# Substitutions in a minibinder against a YutG/PgpA domain-containing protein

The target is a YutG/PgpA domain-containing protein from Bacilli.

Target sequence: MKYDLYDNCIELLKEREVTIEDMAALVIFSQQKYYPELTLDDASYAIQRVLKKREVQNVIMTGIELDKLAEAQKLSPEFQKIMEKDNPLYGIDEVIVLSILNLYGSIAFTNYGYLDKLKPLILERLNENHEGVCNVFLDDIVGAIAAAACSKIAHNHASDEI

Starting binder sequence: GLNALLKKILIEMIEDLAQYRDILENAPSISEPIFNMIDDKLDGMEHMAEIVKRLNSDGDEDIAELLEEFEKLYDKVRDLFDEKRAAQ

Structure prediction before any mutation:
């Protein structure tokens, strides 16, 4: 049986109010000033290519499942406290997305750092605490998918770089 | 493992910083889009190093040494960047 979770991951992200277009907007925000010819279609394609990677799909399923369990109050007591407080000493949300970034090289790590520092567009919304909403993993995941796509676009323009 | 990945991240960022230092010291002029790119990369590197520092919970000595090397070079490159941009 073929292991392909692309459509499932798209639906999981959509249930969390994250679309391909939301992530493509992050790519445009980050990269269009360097590549003025970059279109939203180019950015969307790069996002789709990142989402085709099995490692990315596994991270999406894992992180969203944990966020949903935290919202439902179904984690063990200590883990529930960690997730509700978004405890910075936990750090697994960052560790798991490093596996995505590592697929795309050093530029992906730096692009992630940039997006995570600024939290533009959808990342600002995902970083906000809402009553009944947990995005501990999702904001890291979305940032990492966008950073990976940014790195893919930079690679495609390697001959035009500094 | 995680420690090997953290070391890889720092080593690559240090190498990138050395390239930016060379550009800032030697290029006769730098265009505004390239200044913006370097500025954004420096911001991303600084934030990524903060993440690495937090994830180095075991206090690995090699990672701590690389973080110190990164911070010294980052500060130097940021100063060169500010001086070069102000002069143009």
């Amino acid at each position: 049986m073929k292991y392909d979770l692309y459509d499932n991951c798209i639906e999981l992200l959509k249930e969390r109010e994250v679309t391909i277009e939301d992530m493509a907007a992050l790519v445009i925000f980050s990269q269009q000033k360097y590549y003025p010819e970059l279109t939203l279609d180019d950015a969307s394609y790069a996002i789709q290519r990142v989402l085709k990677k099995r490692e990315v799909q596994n991270v999406i399923m894992t992180g969203i499942e944990l966020d949903k369990l935290a919202e439902a109050q179904k984690l063990s007591p200590e883990f529930q406290k960690i997730m509700e407080k978004d405890n910075p000493l936990y750090g697994i949300d960052e560790v798991i997305v490093l596996s995505i970034l590592n697929l795309y090289g050093s530029i992906a790590f730096t692009n992630y750092g940039y997006l995570d520092k600024l939290k533009p567009l959808i990342l600002e919304r995902l970083n906000e605490n809402h009553e009944g909403v947990c995005n501990v993993f999702l904001d890291d995941i979305v940032g990492a998918i966008a950073a990976a796509a940014c790195s893919k676009i930079a690679h495609n323009h390697a001959s035009d770089e500094i | 493992g995680l420690n090997a990945l953290l070391k890889k991240i720092l080593i690559e960022m240090i190498e990138d910083l050395a390239q930016y230092r060379d550009i800032l010291e030697n290029a006769p002029s730098i265009s505004e889009p390239i200044f913006n790119m370097i500025d954004d990369k420096l911001d991303g590197m600084e934030h990524m190093a903060e993440i690495v520092k937090r994830l180095n919970s075991d206090g690995d000595e090699d990672i701590a040494e690389l973080l110190e090397e990164f911070e010294k070079l980052y500060d130097k490159v940021r100063d060169l960047f500010d001086e070069k941009r102000a002069a143009q």

All structures and binding effects below are model predictions, not experimental findings.

## 1. Binder position 13

With phenylalanine in place of Met13, the predicted binding outlook is positive. This first-helix methionine only grazes target Thr110, whereas the ring packs against target Phe109, and the added nonpolar contact probably outweighs the loss of packing between binder Ile9 and target Leu98. The mutant becomes the reference, the best design so far, on which the next is built.

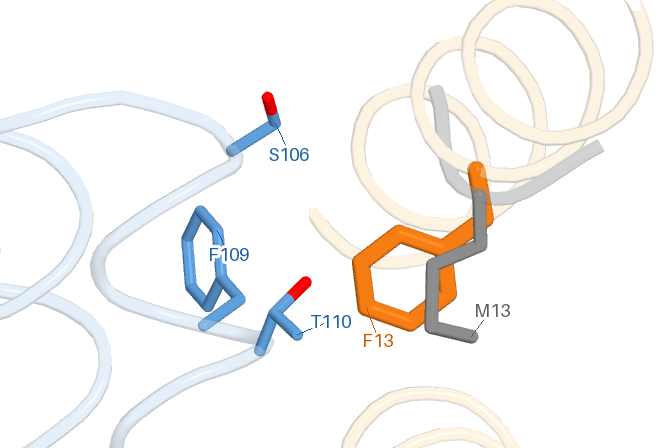
Phenylalanine in place of Met13 near target Ser106, Phe109 and Thr110, with the old side chain gray, the new one orange and target residues blue. In every panel, a dashed line is a polar contact in that particular model; some don't hold up in repeat predictions, and the text doesn't count them.

## 2. Binder position 44

Tyrosine in place of Gly44 seems to diminish predicted affinity sharply. The second-helix glycine lies close to target Thr110, Gly113 and Tyr114, and the mutant yields no reliable bound structure. There is probably no room for a ring here, and the reference stands.

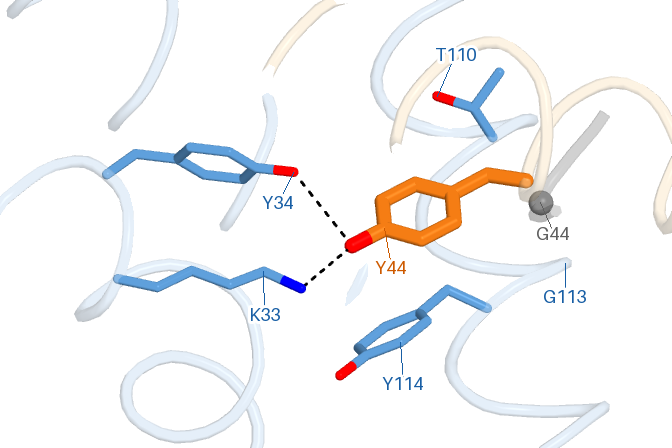
Tyrosine in place of Gly44, with target Thr110, Gly113 and Tyr114.

## 3. Binder positions 37, 44 and 48

This mutant carries tyrosine in place of Met37, isoleucine in place of Gly44 and leucine in place of Met48, and is predicted to bind far more loosely than the reference. The methionines originally pack on target Tyr34 and Phe109, respectively, but the mutant cannot be placed with confidence. Crowding at position 44 would fit the previous result, although no substitution is isolated.

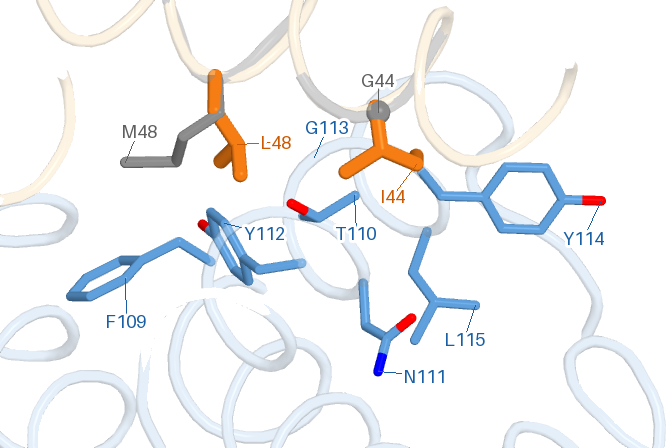
Leucine in place of Met48 and isoleucine in place of Gly44, overlaid on the earlier design's pose near target Phe109, Thr110 and Gly113.

## 4. Binder position 41

For tyrosine in place of Lys41, the computed effect on binding is favorable. The lysine packs on target Thr110 and hydrogen-bonds to Asn111. Tyrosine gives up that bond but rests against target Tyr34, Ile107 and Thr110, suggesting that this patch suits a broad ring. Binder Phe13 also gains packing on target Thr110, and binder Arg54 a hydrogen bond to the backbone of target Pro88. This mutant is the new reference.

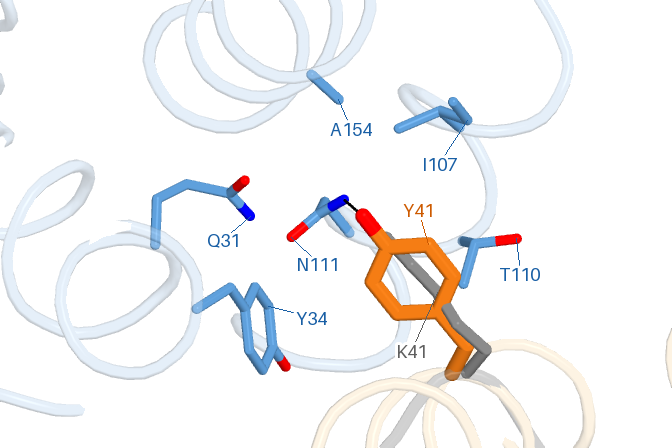
Tyrosine in place of Lys41, with target Tyr34, Ile107, Thr110 and Asn111.

## 5. Binder positions 6, 40 and 43

Isoleucine in place of Leu6, valine in place of Asp40 and glutamine in place of Asp43 together seem to leave predicted affinity intact. Position 6 loses a marginal contact with target Leu98. Valine keeps the packing on target Tyr34 and Tyr114 but forfeits the salt bridge to Lys33 and the hydrogen bond to Tyr34. Glutamine packs on target Tyr114 and hydrogen-bonds to Lys117, so gains may offset losses. The reference is retained.

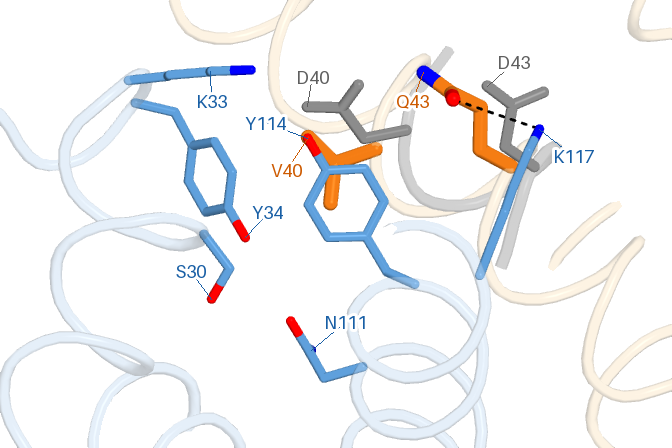
Valine in place of Asp40 and glutamine in place of Asp43, with target Lys33, Tyr34, Tyr114 and Lys117.

## 6. Binder positions 16, 41 and 43

Glutamate in place of Asp16, phenylalanine in place of Tyr41 and asparagine in place of Asp43 give a much looser predicted binder than the reference. Glutamate preserves the hydrogen bond to target Ser106, while asparagine makes no stable contact. Phenylalanine loses target Tyr34 and Ile107 and only brushes Thr110. The tyrosine hydroxyl may help seat the ring, but the accompanying substitutions leave this uncertain.

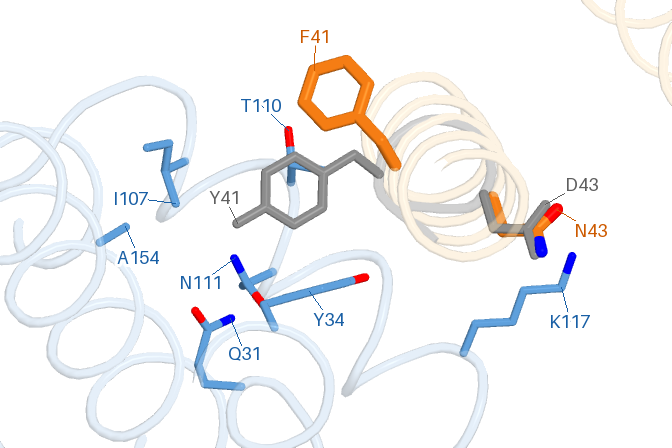
Phenylalanine in place of Tyr41 and asparagine in place of Asp43, with target Tyr34, Ile107, Thr110 and Lys117.

## 7. Binder position 41

With valine in place of Tyr41, the predicted binding outlook is negative. Valine appears too short to reach target Tyr34 and Ile107, and it scarcely meets Thr110. Tyrosine stays.

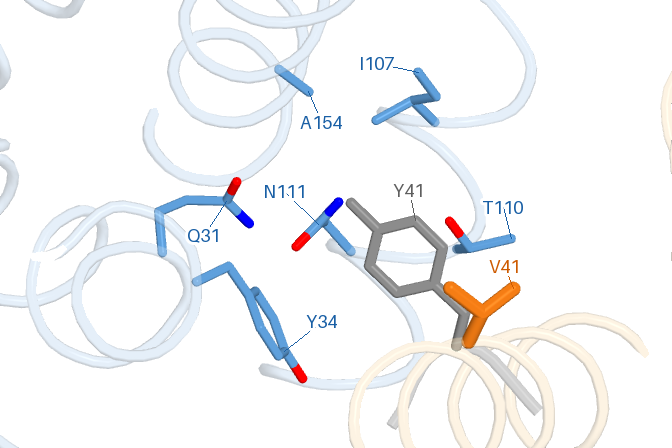
Valine in place of Tyr41, with target Tyr34, Ile107 and Thr110.

## 8. Binder position 48

Serine in place of Met48 seems to reduce modelled affinity greatly. Methionine packs on target Phe109 and Tyr112, whereas serine hydrogen-bonds to the backbone of target Phe109 and Gly113. Binder Phe13, Tyr41 and Ile51 also lose some packing. The new bonds apparently cannot replace nonpolar bulk against the aromatic rings, and methionine is kept.

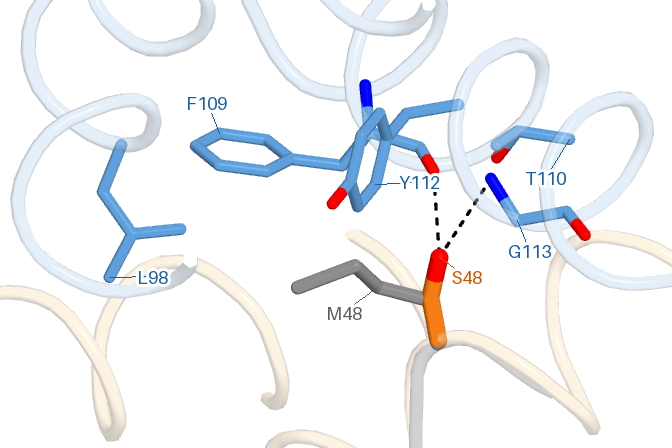
Serine in place of Met48, with target Phe109, Tyr112 and Gly113.

## 9. Binder position 47

The mutant with valine in place of His47 is predicted to bind about as tightly as the reference. Both side chains pack on target Gly113, Asp116 and Lys117, so the histidine's hydrogen bond to Asp116 looks dispensable. The substitution is not carried forward.

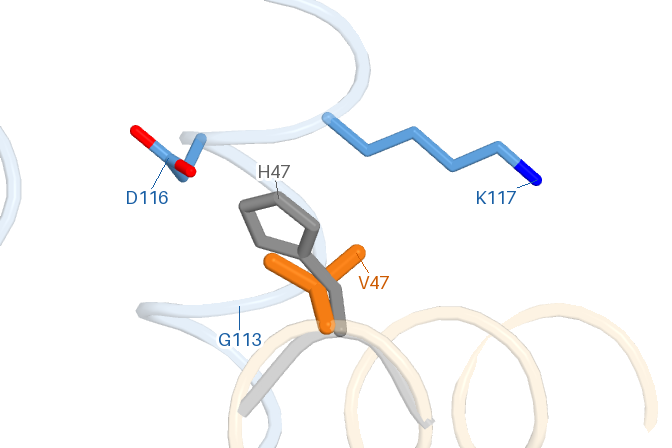
Valine in place of His47, with target Gly113, Asp116 and Lys117.

## 10. Binder position 51

For arginine in place of Ile51, the computed effect on binding is strongly negative. Arginine keeps the packing on target Glu94 and Tyr112 and adds salt bridges to Glu94, Asp116 and Asp140, while binder Phe13, Arg54 and Leu55 each lose a contact. Accommodating a long side chain and stripping water from the charges may cost more than the bridges return. Isoleucine remains.

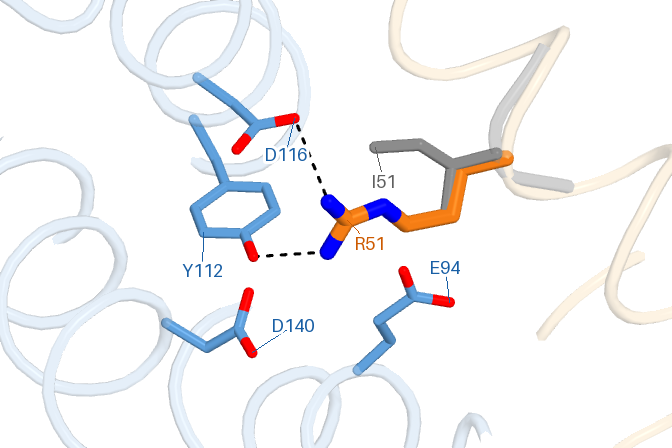
Arginine in place of Ile51, with target Glu94, Tyr112, Asp116 and Asp140.

## 11. Binder position 51

Valine in place of Ile51 seems to diminish predicted affinity. One carbon smaller, it still packs on target Glu94 but no longer on Tyr112. The site appears sensitive to size, and the reference is unchanged.

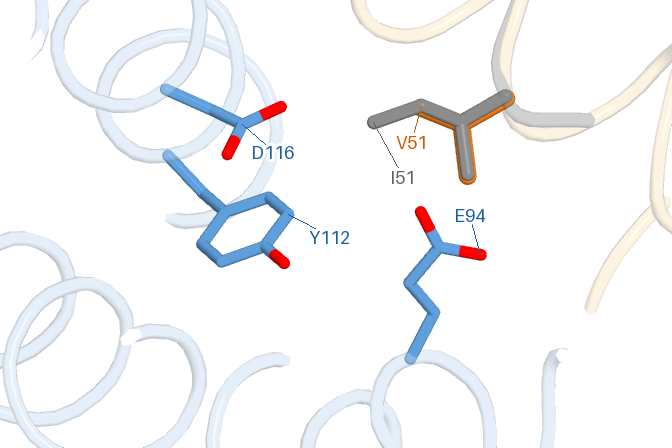
Valine in place of Ile51, with target Glu94, Tyr112 and Asp116.

## 12. Binder position 15

Glutamine in place of Glu15 gives a binder predicted to be about as tight as the reference. Neither residue contacts the target consistently, which probably explains why removing the charge matters little. Glutamate is retained.

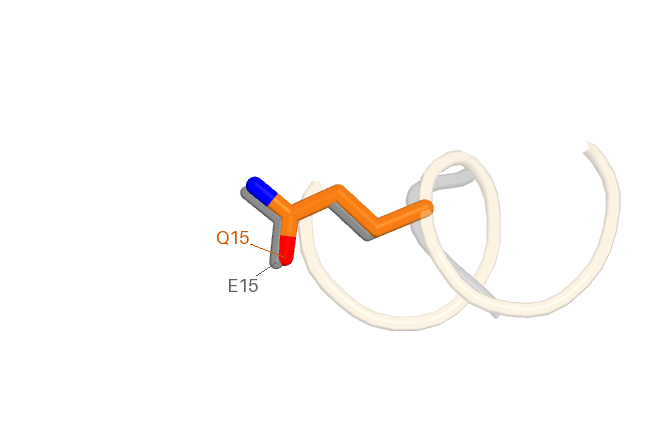
Glutamine in place of Glu15, with no target residue near enough to draw.

## 13. Binder position 13

With methionine in place of Phe13, the predicted binding outlook is unfavorable. The reversion removes packing on target Phe109 and Thr110, and binder Met48 loses target Tyr112. Binder Ile9 regains target Leu98, apparently without compensating, so the ring stays.

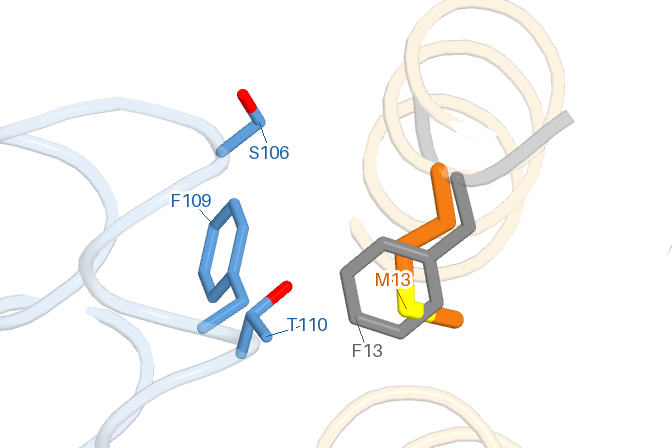
Methionine in place of Phe13, with target Ser106, Phe109 and Thr110.

## 14. Binder positions 12, 43 and 45

Leucine in place of Glu12, serine in place of Asp43 and phenylalanine in place of Met45 together seem to lower predicted affinity steeply. Leucine adds target Phe109 to the existing Ser106 contact, position 43 still skims target Lys117, and position 45 still packs on target Thr110, although binder Phe13 no longer does. These modest shifts do not explain the drop, and the set is discarded.

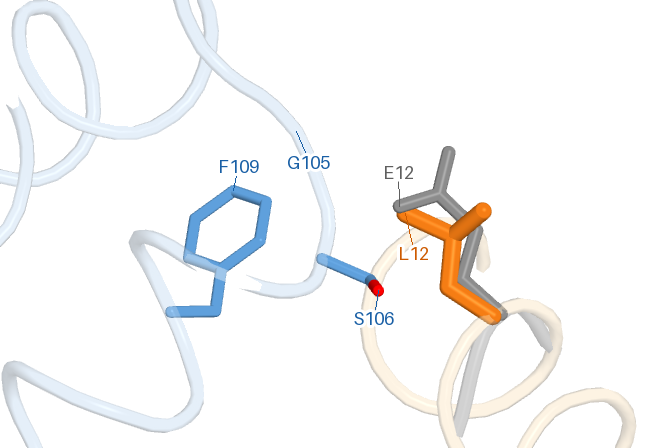
Leucine in place of Glu12, with target Gly105, Ser106 and Phe109.

## 15. Binder position 33

The mutant with serine in place of Pro33 is expected to bind about as well as the reference. Both residues only graze target Lys33 and Tyr34, consistent with a peripheral site. Proline is kept.

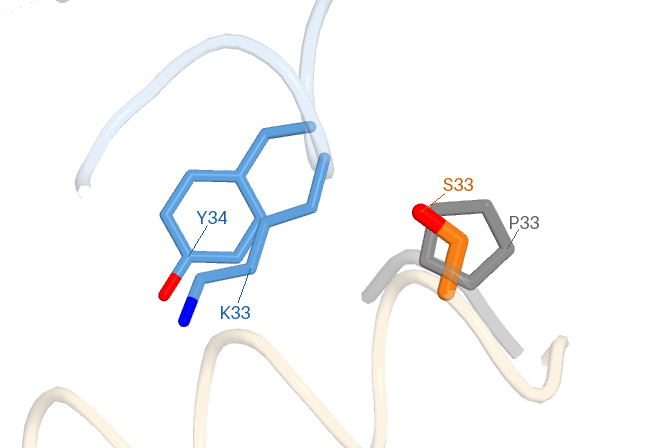
Serine in place of Pro33, with target Lys33 and Tyr34.

## 16. Binder position 8

For histidine in place of Lys8, the predicted binding outlook is neutral. The lysine's hydrogen bond to target Asn102 gives way to a faint contact, suggesting that the bond contributes little. The reference stands.

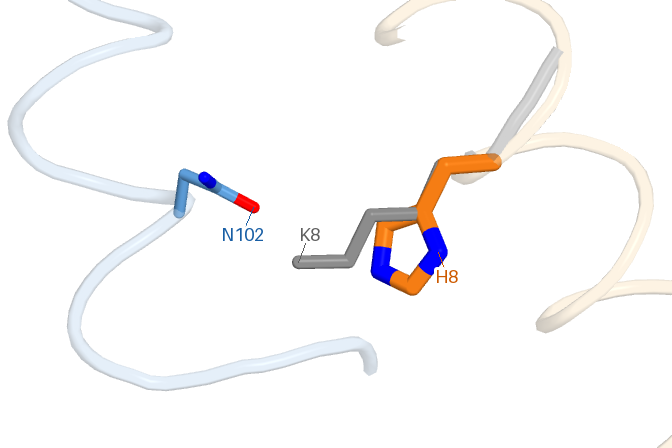
Histidine in place of Lys8, with target Asn102.

## 17. Binder position 55

Phenylalanine in place of Leu55 seems to weaken computed affinity. The ring keeps the packing on target Gly91 and Val95 and reaches Glu94, but binder Ile51 loses Glu94, and binder Phe13 and Arg54 also shed contacts. The extra bulk may displace neighboring side chains, and leucine remains.

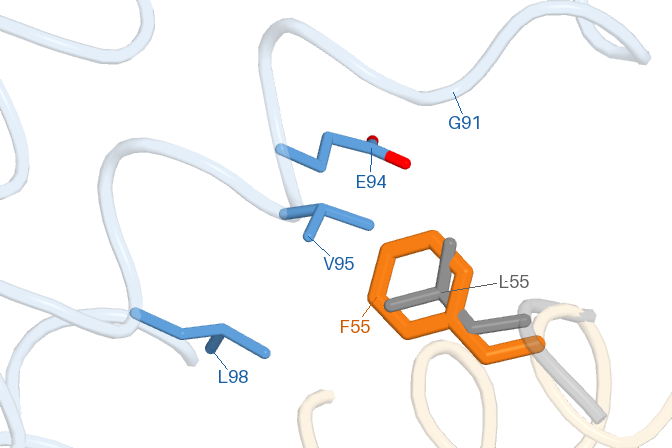
Phenylalanine in place of Leu55, with target Gly91, Glu94 and Val95.

## 18. Binder positions 36, 43 and 83

Alanine in place of Asn36, isoleucine in place of Asp43 and alanine in place of Glu83 give a tighter predicted binder than the reference. Position 36 still just brushes target Tyr34, and position 83, on the third helix, has no stable target contact before or after. Isoleucine trades the aspartate's marginal contact with target Lys117 for packing on Tyr114. That nonpolar contact is a plausible but unisolated cause, and all three substitutions are carried forward.

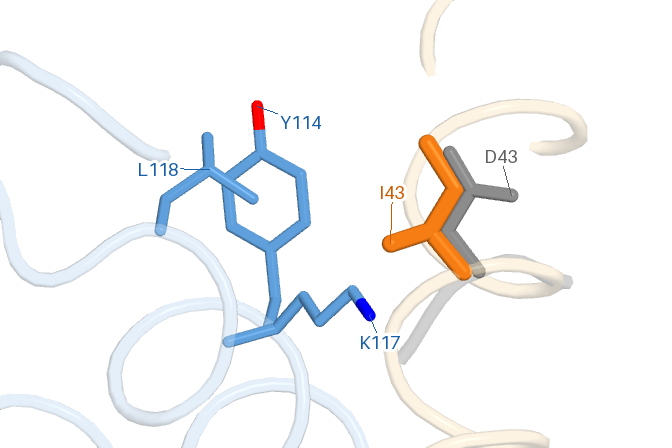
Isoleucine in place of Asp43, with target Tyr114, Lys117 and Leu118.

## Final design and target preferences

Mutant 18 is the best overall, carrying Phe13, Ala36, Tyr41, Ile43 and Ala83. Its interface is modelled with confidence, and it is predicted to bind far better than the starting design.

Final binder sequence: GLNALLKKILIEFIEDLAQYRDILENAPSISEPIFAMIDDYLIGMEHMAEIVKRLNSDGDEDIAELLEEFEKLYDKVRDLFDAKRAAQ

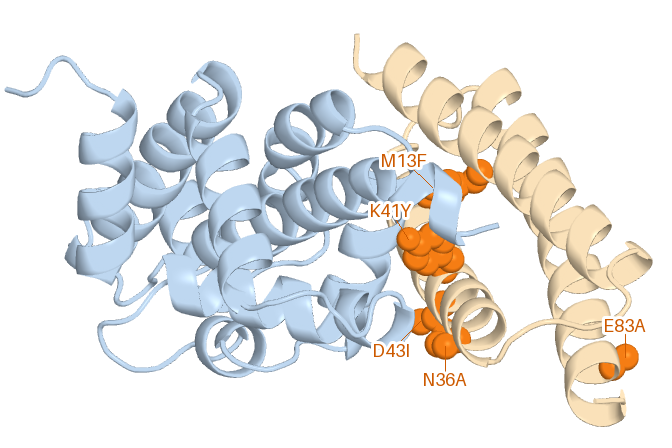
The final complex, with the target pale blue, the binder pale orange and side chains that differ from the start as orange spheres.

The predictions favor closely fitted nonpolar and aromatic packing, mainly along the target helix spanning Ile107 to Tyr114. They prefer phenylalanine at binder position 13 against target Phe109 and Thr110, tyrosine at 41 against target Tyr34, Ile107 and Thr110, and methionine at 48 against target Phe109 and Tyr112. Medium aliphatic residues suit binder positions 51 and 55, beside target Glu94 and Val95, and possibly 43, beside target Tyr114. Binder positions 8, 15, 33 and 47 tolerate the substitutions tried.

The predictions disfavor bulk at binder Gly44, smaller side chains at 41, 48 and 51, arginine at 51 and a ring at 55. In these models, extra hydrogen bonds or salt bridges do not make up for disturbed packing.